# An antibody Fv against a Streptomyces STAS domain protein

The binder covered a surface of short helices and adjoining loops on a STAS domain-containing protein from Streptomyces. Acidic residues lay at one edge, arginines at another, and a largely hydrophobic patch between them.

Target: MEDQWPAQLENCRVACPAGELDLATTLDFATLLRGTAPAAGADWLIVDLSRVTFMDCSPLRDLCTAWNRSRATGRWTRVVYDQAQIGRLLRLTSLQEQFPRYASIDDAWHEHDIGTAA

Starting Fv: VH: QVQLVQSGAEVKKPGSSVKVSCKASGGTYPDYVDGWVRQAPGQGLEWVGSVVPFLDNRNYARKFQGRVTITADKSSNIAYMELTSLRFEDTAVYYCAREDIEYEKEGGRRHFVVKWVWGQGTTVTVSS VL: QSALTQPPSASGSPGQSVTISCTGTYNDIDDDNYISWYQQHAGKVPKLMIFENSKRPSGVPDRFSGSKSGNTASLTVSGLQAEDEADYYCSSEYNKEGDSVFGGGTKLTVL

The predicted pose of the binder on its target:
Amino acid sequence: MEDQWPAQLENCRVACPAGELDLATTLDFATLLRGTAPAAGADWLIVDLSRVTFMDCSPLRDLCTAWNRSRATGRWTRVVYDQAQIGRLLRLTSLQEQFPRYASIDDAWHEHDIGTAA
Amino acid sequence: QVQLVQSGAEVKKPGSSVKVSCKASGGTYPDYVDGWVRQAPGQGLEWVGSVVPFLDNRNYARKFQGRVTITADKSSNIAYMELTSLRFEDTAVYYCAREDIEYEKEGGRRHFVVKWVWGQGTTVTVSS
Amino acid sequence: QSALTQPPSASGSPGQSVTISCTGTYNDIDDDNYISWYQQHAGKVPKLMIFENSKRPSGVPDRFSGSKSGNTASLTVSGLQAEDEADYYCSSEYNKEGDSVFGGGTKLTVL
């Protein structure tokens, strides 16, 4: 019995922002995360941050909004990143448990996080 | 530059509570963390916890879980630390520290740095 | 438990250099987290001397330097002066569990 998982990866939406995420891009980022929901009105969402070159605190609110939206319907929002500065930003803002690190889209879909501990 | 001014010294009985305030003035960075550190007499520095007012997130050292509440009021620029069920071992100087997140560009690449500013400290004495 | 280990004391003569070590577990000191160093004179508030492993705040003399390699951070004070006599603390900022931790402190004596 598969609880709280899409049957296939194609039922999971993937958002792939690139470049710098800051106040200047927050509207575009929020729109990307909101997306076009399925008819059921809820998302299994993977946010792939691997192409992000810089991130300040402004996109963190958008990530939290997406996470809360997913949770309200029994779904999840998961993030993929490997940049040390993103990990540090999440830790200092106390978001590291809400957004554990996933190494790839496939790992995020299978709930296989790597974390930062050996 | 940010300046932090803390409330005055307190003398408390075991089993009671204390609430220390920390008012920030100056500075304009919108992204920051308000942290708390204590130092018992003759001892080293010990982290108590923090609050992230921007996200309303909190993190407490395991030792203080269940006894500490850290809050912030962004409109007044005041952070608070409340410690309950006081014991003799809680006698210490309690410091607030603001951790400003600044954004820099170095060698054509943007990054952030975190810089700390400390309050003057508040002495809490637990005595019967 | 995940406290950072520092020597309890260090000493040097005026003009010499002293290095203070700070050793932790992987959870407290790794490639991704940053180490700060604080100076505390008796009865005073701690003063930030080094942040992000090796950077100095404005107003801190360049004779204070920091480094990090593996699970060990170091503070080097060169050209020792009498006013450098103080307690020195390392701190790991937001370890893998999100906690900040301090070393036990090193009392630096200028002979």
């Amino acid at each position: 019995m598969e609880d709280q998982w899409p049957a296939q990866l194609e039922n999971c939406r993937v958002a792939c922002p690139a470049g710098e995420l800051d106040l200047a891009t927050t509207l575009d980022f929020a729109t990307l995360l909101r997306g076009t929901a399925p008819a059921a009105g809820a998302d299994w969402l993977i946010v792939d941050l691997s192409r992000v070159t810089f991130m300040d605190c402004s996109p963190l609110r958008d990530l939290c909004t997406a996470w809360n939206r997913s949770r309200a319907t029994g779904r999840w929002t998961r993030v993929v990143y490997d940049q040390a500065q993103i990990g540090r930003l999440l830790r200092l803002t106390s978001l590291q448990e809400q957004f554990p690190r996933y190494a790839s889209i496939d790992d995020a879909w299978h709930e296989h996080d790597i974390g930062t501990a050996a | 530059q940010v300046q932090l001014v803390q409330s005055g010294a307190e003398v408390k009985k075991p089993g009671s509570s204390v609430k220390v305030s920390c008012k920030a003035s100056g500075g304009t960075y919108p992204d920051y963390v308000d942290g708390w550190v204590r130092q018992a007499p003759g001892q080293g520095l010990e982290w108590v916890g923090s609050v992230v007012p921007f996200l309303d997130n909190r993190n407490y050292a395991r030792k203080f879980q269940g006894r500490v509440t850290i809050t912030a009021d962004k409109s007044s620029n005041i952070a608070y630390m409340e410690l309950t069920s006081l014991r003799f071992e809680d006698t210490a100087v309690y410091y607030c520290a603001r951790e400003d997140i600044e954004y820099e560009k170095e060698g054509g690449r943007r990054h952030f740095v975190v810089k700390w500013v400390w309050g003057q400290g508040t002495t809490v004495t637990v005595s019967s | 438990q995940s406290a950072l280990t520092q020597p309890p004391s260090a000493s040097g003569s005026p003009g010499q250099s002293v290095t203070i070590s700070c050793t932790g577990t992987y959870n407290d000191i790794d490639d991704d987290n940053y180490i700060s160093w604080y100076q505390q004179h008796a009865g005073k508030v701690p003063k930030l001397m080094i942040f992000e492993n090796s950077k100095r705040p404005s107003g801190v003399p360049d004779r204070f330097s920091g480094s990090k390699s593996g699970n060990t951070a170091s503070l080097t004070v060169s050209g020792l002066q009498a006013e450098d006599e103080a307690d020195y603390y390392c701190s790991s900022e937001y370890n893998k569990e999100g906690d900040s931790v301090f070393g036990g402190g090193t009392k630096l004596t200028v002979l």

Numbering runs sequentially along each chain. Binder residues are labelled heavy or light. All structures and binding outcomes here were computational estimates, and none was measured.

At the start, heavy CDR-H2 lay against target Leu60, Thr93 and Leu95. CDR-H3 stretched from target Glu20 and Asp22 to Leu92, while the light chain gathered around target Arg88 and Arg91. Each step was compared with the baseline, the best design up to that point.

## CDR-H2 and the region around target Arg88

The first step mutated heavy Asn57 to Tyr and light Tyr34 to Trp, and was predicted to leave binding about the same. Heavy position 57 lost its hydrogen bond to the backbone of target Thr93, while the larger tryptophan extended its packing from target Arg88 to Arg91 and Leu92. The pose shifted, and gains may have offset losses. The baseline stayed.

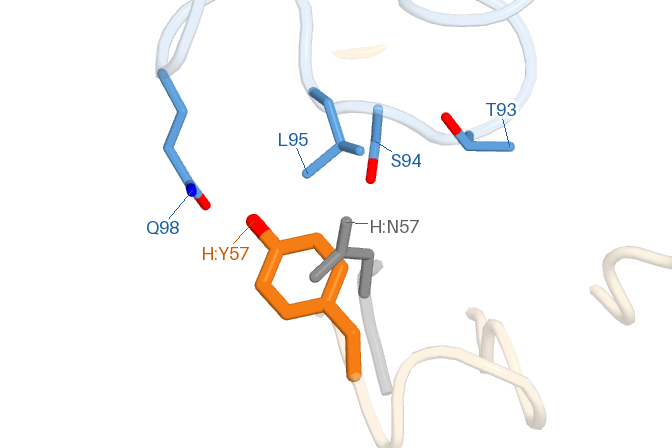
Heavy Asn57 to Tyr near target Thr93 and Gln98, with the old side chain gray, the new one orange and target residues blue. These views use one predicted model apiece and draw its polar contacts as dashes; the text goes by what most predictions agree on, which may be fewer bonds.

Heavy Val52 to Arg with light Tyr34 to Glu was predicted to impair binding severely. The original residues had packed against target Thr93 and Arg88, respectively. Burying charge in either place could have been costly, but the variant could not be placed reliably, leaving the cause uncertain.

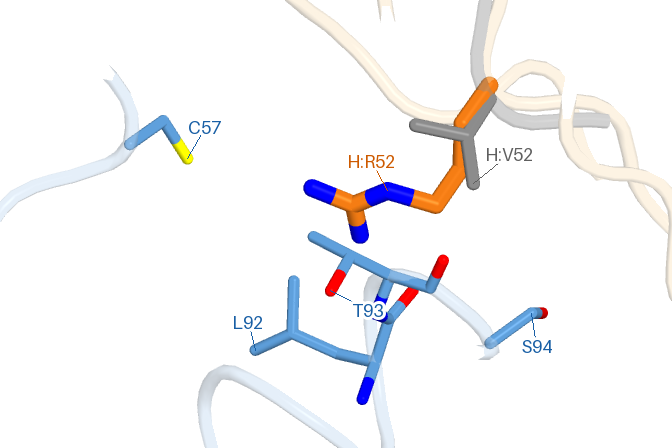
Heavy Val52 to Arg, laid onto the earlier pose, with target Cys57, Leu92 and Thr93.

A large predicted impairment followed heavy Leu55 to Tyr with heavy Ile101 to Leu. Both new residues hydrogen-bonded to the backbone of target Cys57, but heavy Tyr103 lost its own bond there, and heavy position 55 left target Leu95. The altered shapes apparently fitted poorly, shifting the pose despite the new bonds.

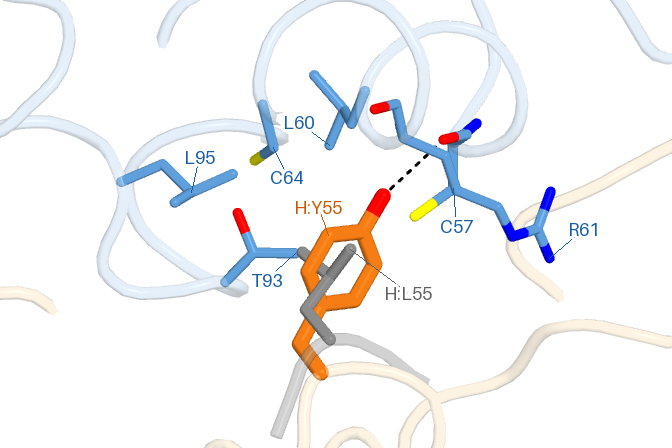
Heavy Leu55 to Tyr among target Cys57, Leu60, Thr93 and Leu95.

Light Glu52 to Asp and light Asn95 to Asp together made little difference to predicted binding and were not kept. The shorter acid at light position 52 still formed a salt bridge with target Arg88, and light position 95 still only grazed target Arg91.

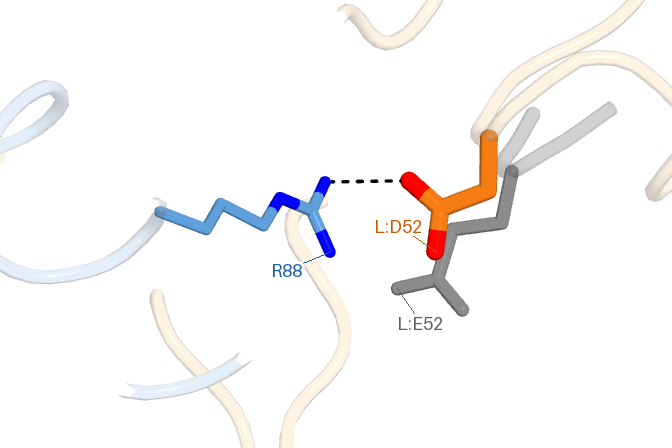
Light Glu52 to Asp beside target Arg88.

Mutating heavy Asn57 to Gly and heavy Arg58 to Thr was predicted to impair binding. Glycine gave up the hydrogen bond to target Thr93, while heavy position 58 remained marginal to target Ser94. The first step had tolerated losing that bond, so added loop flexibility may have contributed here.

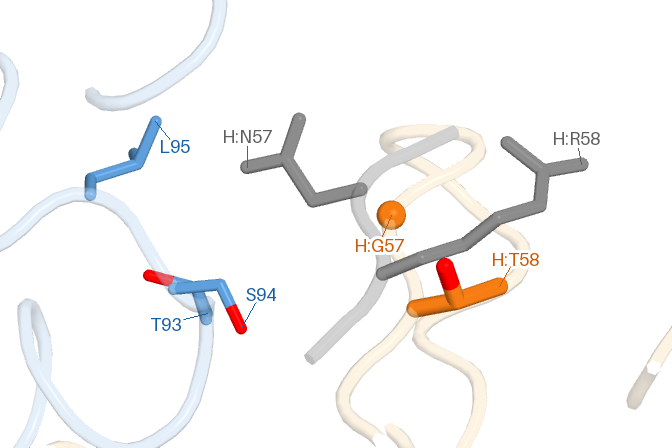
Heavy Asn57 to Gly and heavy Arg58 to Thr near target Thr93, Ser94 and Leu95.

## The target Arg91 edge and the heavy-chain loops

Light Asp32 to Glu left predicted binding essentially unchanged. Aspartate had only brushed target Ala84 and Arg91, whereas the longer glutamate reached target Arg101 in a salt bridge, and a backbone hydrogen bond to target Arg91 appeared. Such polar contacts may barely repay the cost of displacing water. The baseline held.

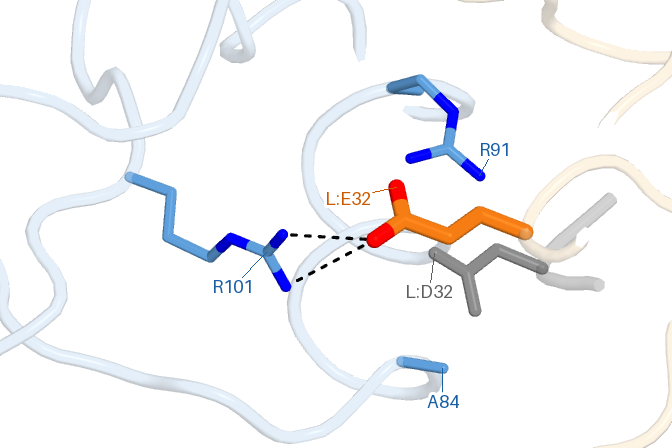
Light Asp32 to Glu with target Ala84, Arg91 and Arg101.

Heavy Tyr103 to Ile, paired with light Tyr94 to Ile, was predicted to impair binding. Heavy Ile103 kept target Phe54 but lost Asp56 and the bond to the Cys57 backbone. Light Ile94 still packed against target Arg91 and Leu92, without the former hydrogen bond. Either lost tyrosine could have been responsible.

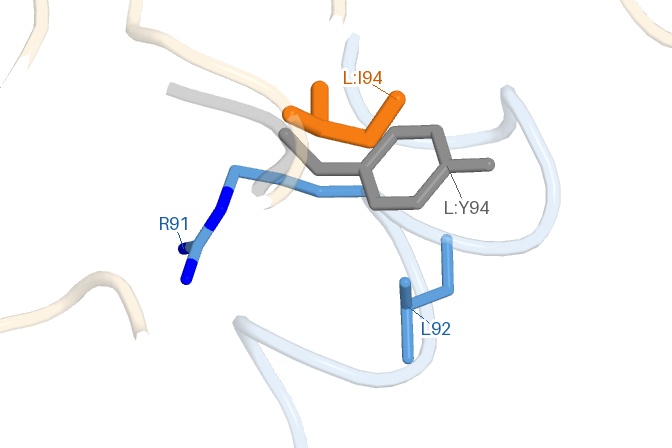
Light Tyr94 to Ile beside target Arg91 and Leu92.

The step combining heavy Leu55 to Lys and light Tyr94 to Ser was also predicted to impair binding. Lysine bonded to the backbone of target Ser94 but abandoned Leu60 and Thr93, and the small serine made no lasting contact. The pose moved, plausibly because both mutations removed nonpolar packing.

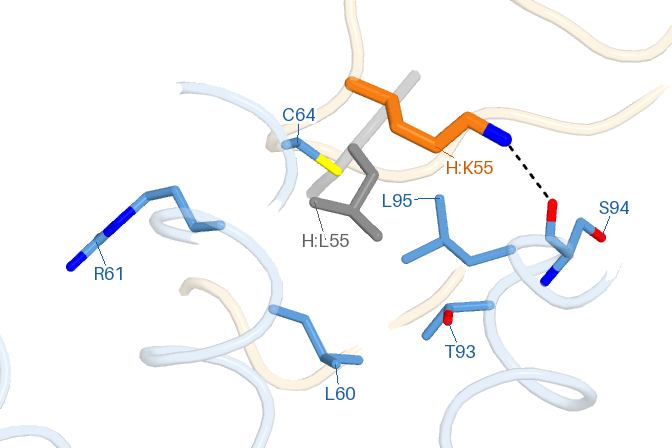
Heavy Leu55 to Lys among target Leu60, Thr93, Ser94 and Leu95.

With heavy Phe112 to Arg and light Glu52 to Gln, predicted binding stayed about level. Phenylalanine had packed against target Gln85, Arg88, Leu89 and Leu92. In a shifted pose, arginine instead formed salt bridges with target Glu20 and Asp22, while the neutral glutamine lost the bridge to target Arg88. This exchange of contacts was not adopted.

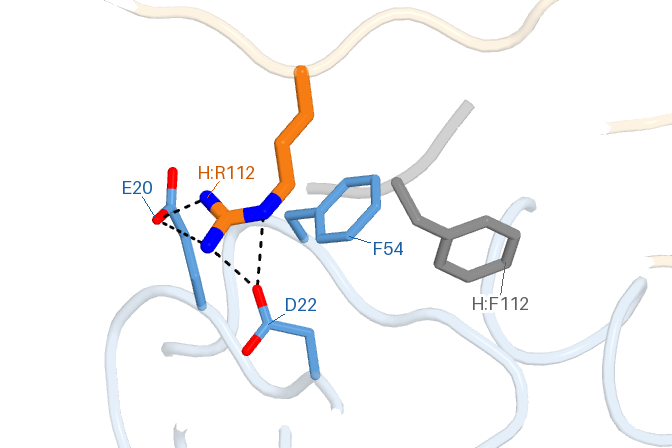
Heavy Phe112 to Arg near target Glu20, Asp22 and Phe54, with the old binder laid onto the new pose.

Heavy Asn59 to Ser with light Lys96 to Thr had no clear effect on predicted binding, so the baseline remained. Before and after, heavy position 59 only skimmed target Ser94 and light position 96 only skimmed target Arg91 and Gln96.

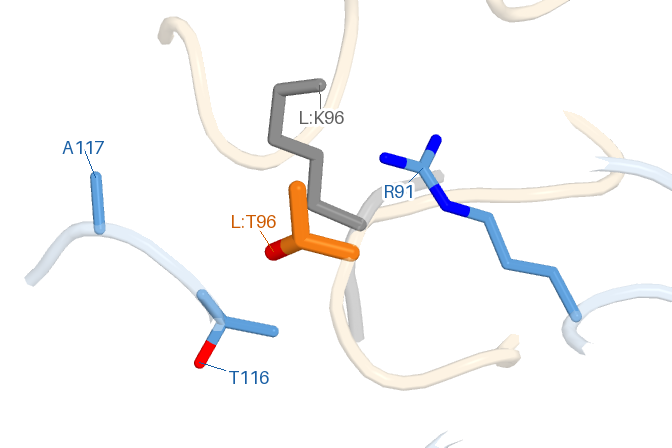
Light Lys96 to Thr with target Arg91, Thr116 and Ala117.

## The target Cys57 patch and CDR-L1

Heavy Phe54 to Gly with light Tyr26 to Glu was predicted to impair binding greatly. Glycine removed the ring that had covered target Cys57, and nearby heavy Leu55, Ile101 and Tyr103 also lost contacts. Light position 26 had no stable target contact in either form, making the missing ring the likelier cause.

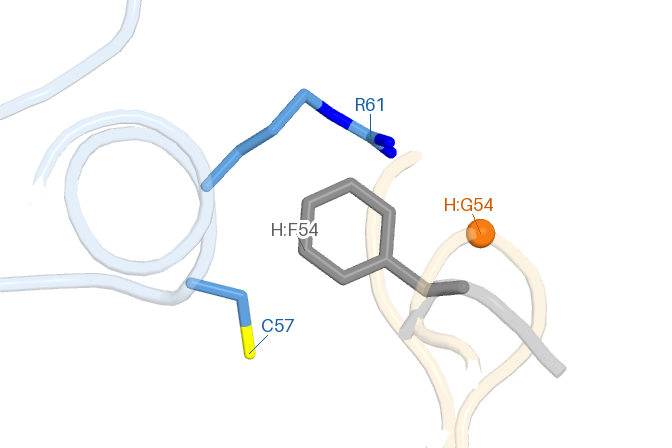
Heavy Phe54 to Gly near target Cys57 and Arg61.

Predicted binding was impaired by light Tyr26 to Ser with light Tyr34 to Phe. Light position 26 stayed off the target, and phenylalanine packed against target Arg88 as tyrosine had. The contacts did not explain the decline, though both steps that replaced light Tyr26 had now fared poorly.

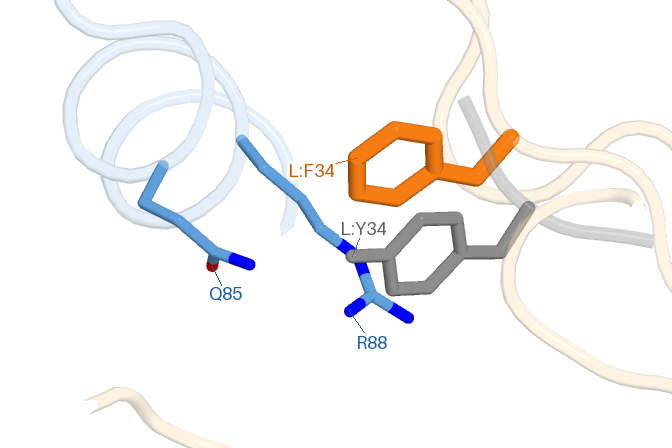
Light Tyr34 to Phe beside target Gln85 and Arg88.

Heavy Tyr103 to Thr and heavy Val114 to Ile were predicted to leave binding much as it was, and were not retained. Threonine kept target Phe54 but lost Asp56 and the Cys57 bond, while heavy position 114 remained peripheral. Heavy Ile101 gained packing on target Cys57, perhaps compensating. The tyrosine's hydrogen bond thus seemed dispensable.

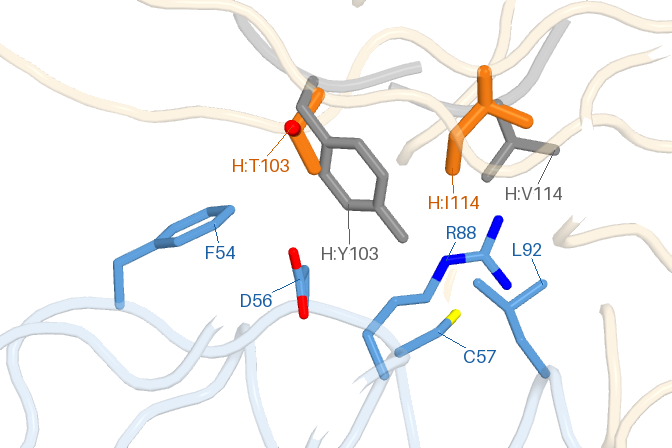
Heavy Tyr103 to Thr and heavy Val114 to Ile with target Phe54, Asp56, Cys57, Arg88 and Leu92.

## CDR-L3 and the region around target Asp56

Light Lys96 to Gly was predicted to improve binding and became the baseline. Lysine had grazed target Arg91 and its surroundings, whereas glycine made no stable contact. Elsewhere, heavy Leu55 gained packing on target Arg61. Threonine had also removed the charge without evident benefit, so glycine's small size or backbone freedom seemed the better explanation.

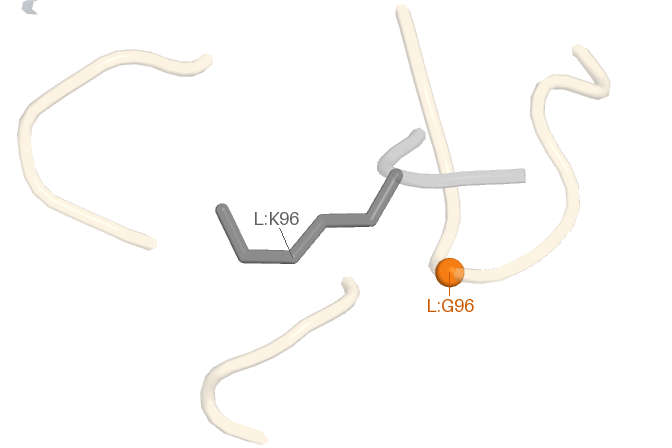
Light Lys96 to Gly, with the old binder laid onto the new pose and no target residue close enough to draw.

Heavy Asn57 to Asp with heavy Tyr103 to Asp was predicted to impair binding sharply. Both positions lost their hydrogen bonds to the target backbone, and the pose shifted. Heavy Asp103 also sat close to target Asp56. Repulsion between these acids could explain why this step fared worse than those with neutral replacements, although neither mutation was tested alone.

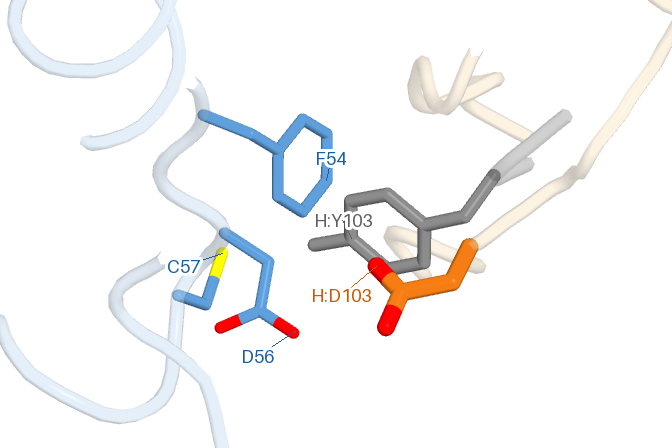
Heavy Tyr103 to Asp beside target Phe54, Asp56 and Cys57.

A predicted improvement in binding came from light Asn95 to Lys with light Gly98 to Asp, and both entered the baseline. Lysine picked up a glancing contact with target Gln96, while light position 98 lost one. The benefit was probably indirect, since hydrogen bonds appeared from heavy Asp31 to target Cys57 and from heavy Asn57 and Asn59 to target Ser94.

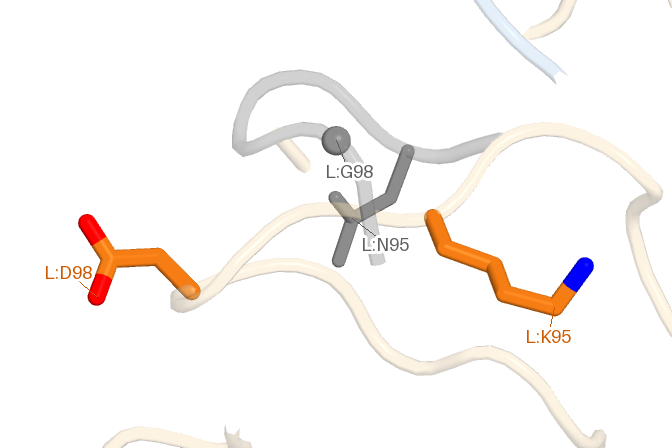
Light Asn95 to Lys and light Gly98 to Asp, with the old binder laid onto the new pose and no target residue close enough to draw.

Heavy Asp31 to Tyr with heavy Phe112 to Ile was predicted to improve binding, and both were carried forward. Aspartate had bonded to the backbone of target Cys57 but lay near the like-charged Asp56, whereas tyrosine packed against target Cys57 and Ser58. Isoleucine traded packing on target Arg88, Leu89 and Leu92 for Phe54 and Asp56, keeping Gln85 and a backbone hydrogen bond to Arg88. Relieved repulsion and rearranged packing may both have helped.

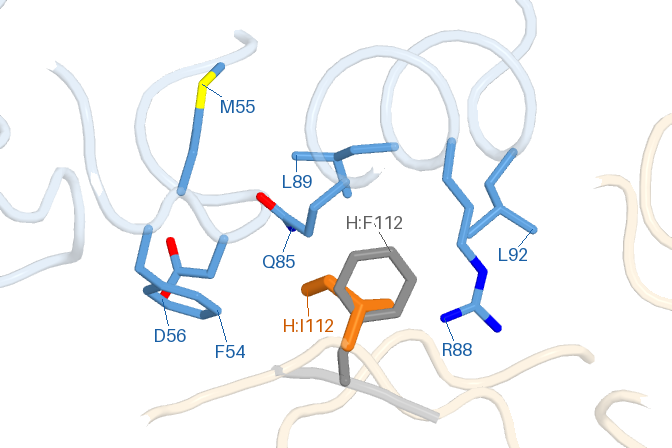
Heavy Phe112 to Ile among target Phe54, Asp56, Gln85, Arg88, Leu89 and Leu92.

## The whole interface

The best design carried heavy Tyr31 and Ile112 with light Lys95, Gly96 and Asp98. It was predicted to bind far better than the starting Fv, with a confidently modelled interface.

Final Fv: VH: QVQLVQSGAEVKKPGSSVKVSCKASGGTYPYYVDGWVRQAPGQGLEWVGSVVPFLDNRNYARKFQGRVTITADKSSNIAYMELTSLRFEDTAVYYCAREDIEYEKEGGRRHIVVKWVWGQGTTVTVSS VL: QSALTQPPSASGSPGQSVTISCTGTYNDIDDDNYISWYQQHAGKVPKLMIFENSKRPSGVPDRFSGSKSGNTASLTVSGLQAEDEADYYCSSEYKGEDDSVFGGGTKLTVL

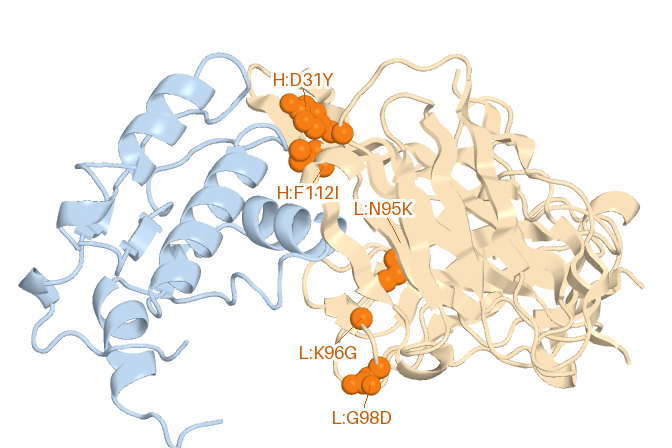
The final complex, with the target pale blue, the binder pale orange and side chains that differ from the start as orange spheres.

The predictions favored nonpolar cover over target Cys57, Leu60, Leu92, Thr93 and Leu95, supplied by aromatic rings at heavy positions 31 and 54 and by aliphatic heavy Val52, Leu55 and Ile101. Heavy Tyr103 and Ile112 covered target Phe54, and neutral, polar heavy Asn57 bonded to the backbone of target Thr93 and Ser94.

At the edges, the favored design matched charges: heavy Arg110 met target Glu20 and Asp22, and light Glu52 and Glu93 met target Arg88. Light Tyr34 and Tyr94 packed along target Arg88 and Arg91, with glycine preferred at light position 96.

The predictions argued against acids near target Asp56, charges in the hydrophobic patch, and stripping the rings from heavy Phe54 or light Tyr94, though these lessons came from paired mutations. Extra salt bridges or hydrogen bonds did not reliably improve predicted binding, whereas CDR-L3 mutations at the very fringe of the interface sometimes did.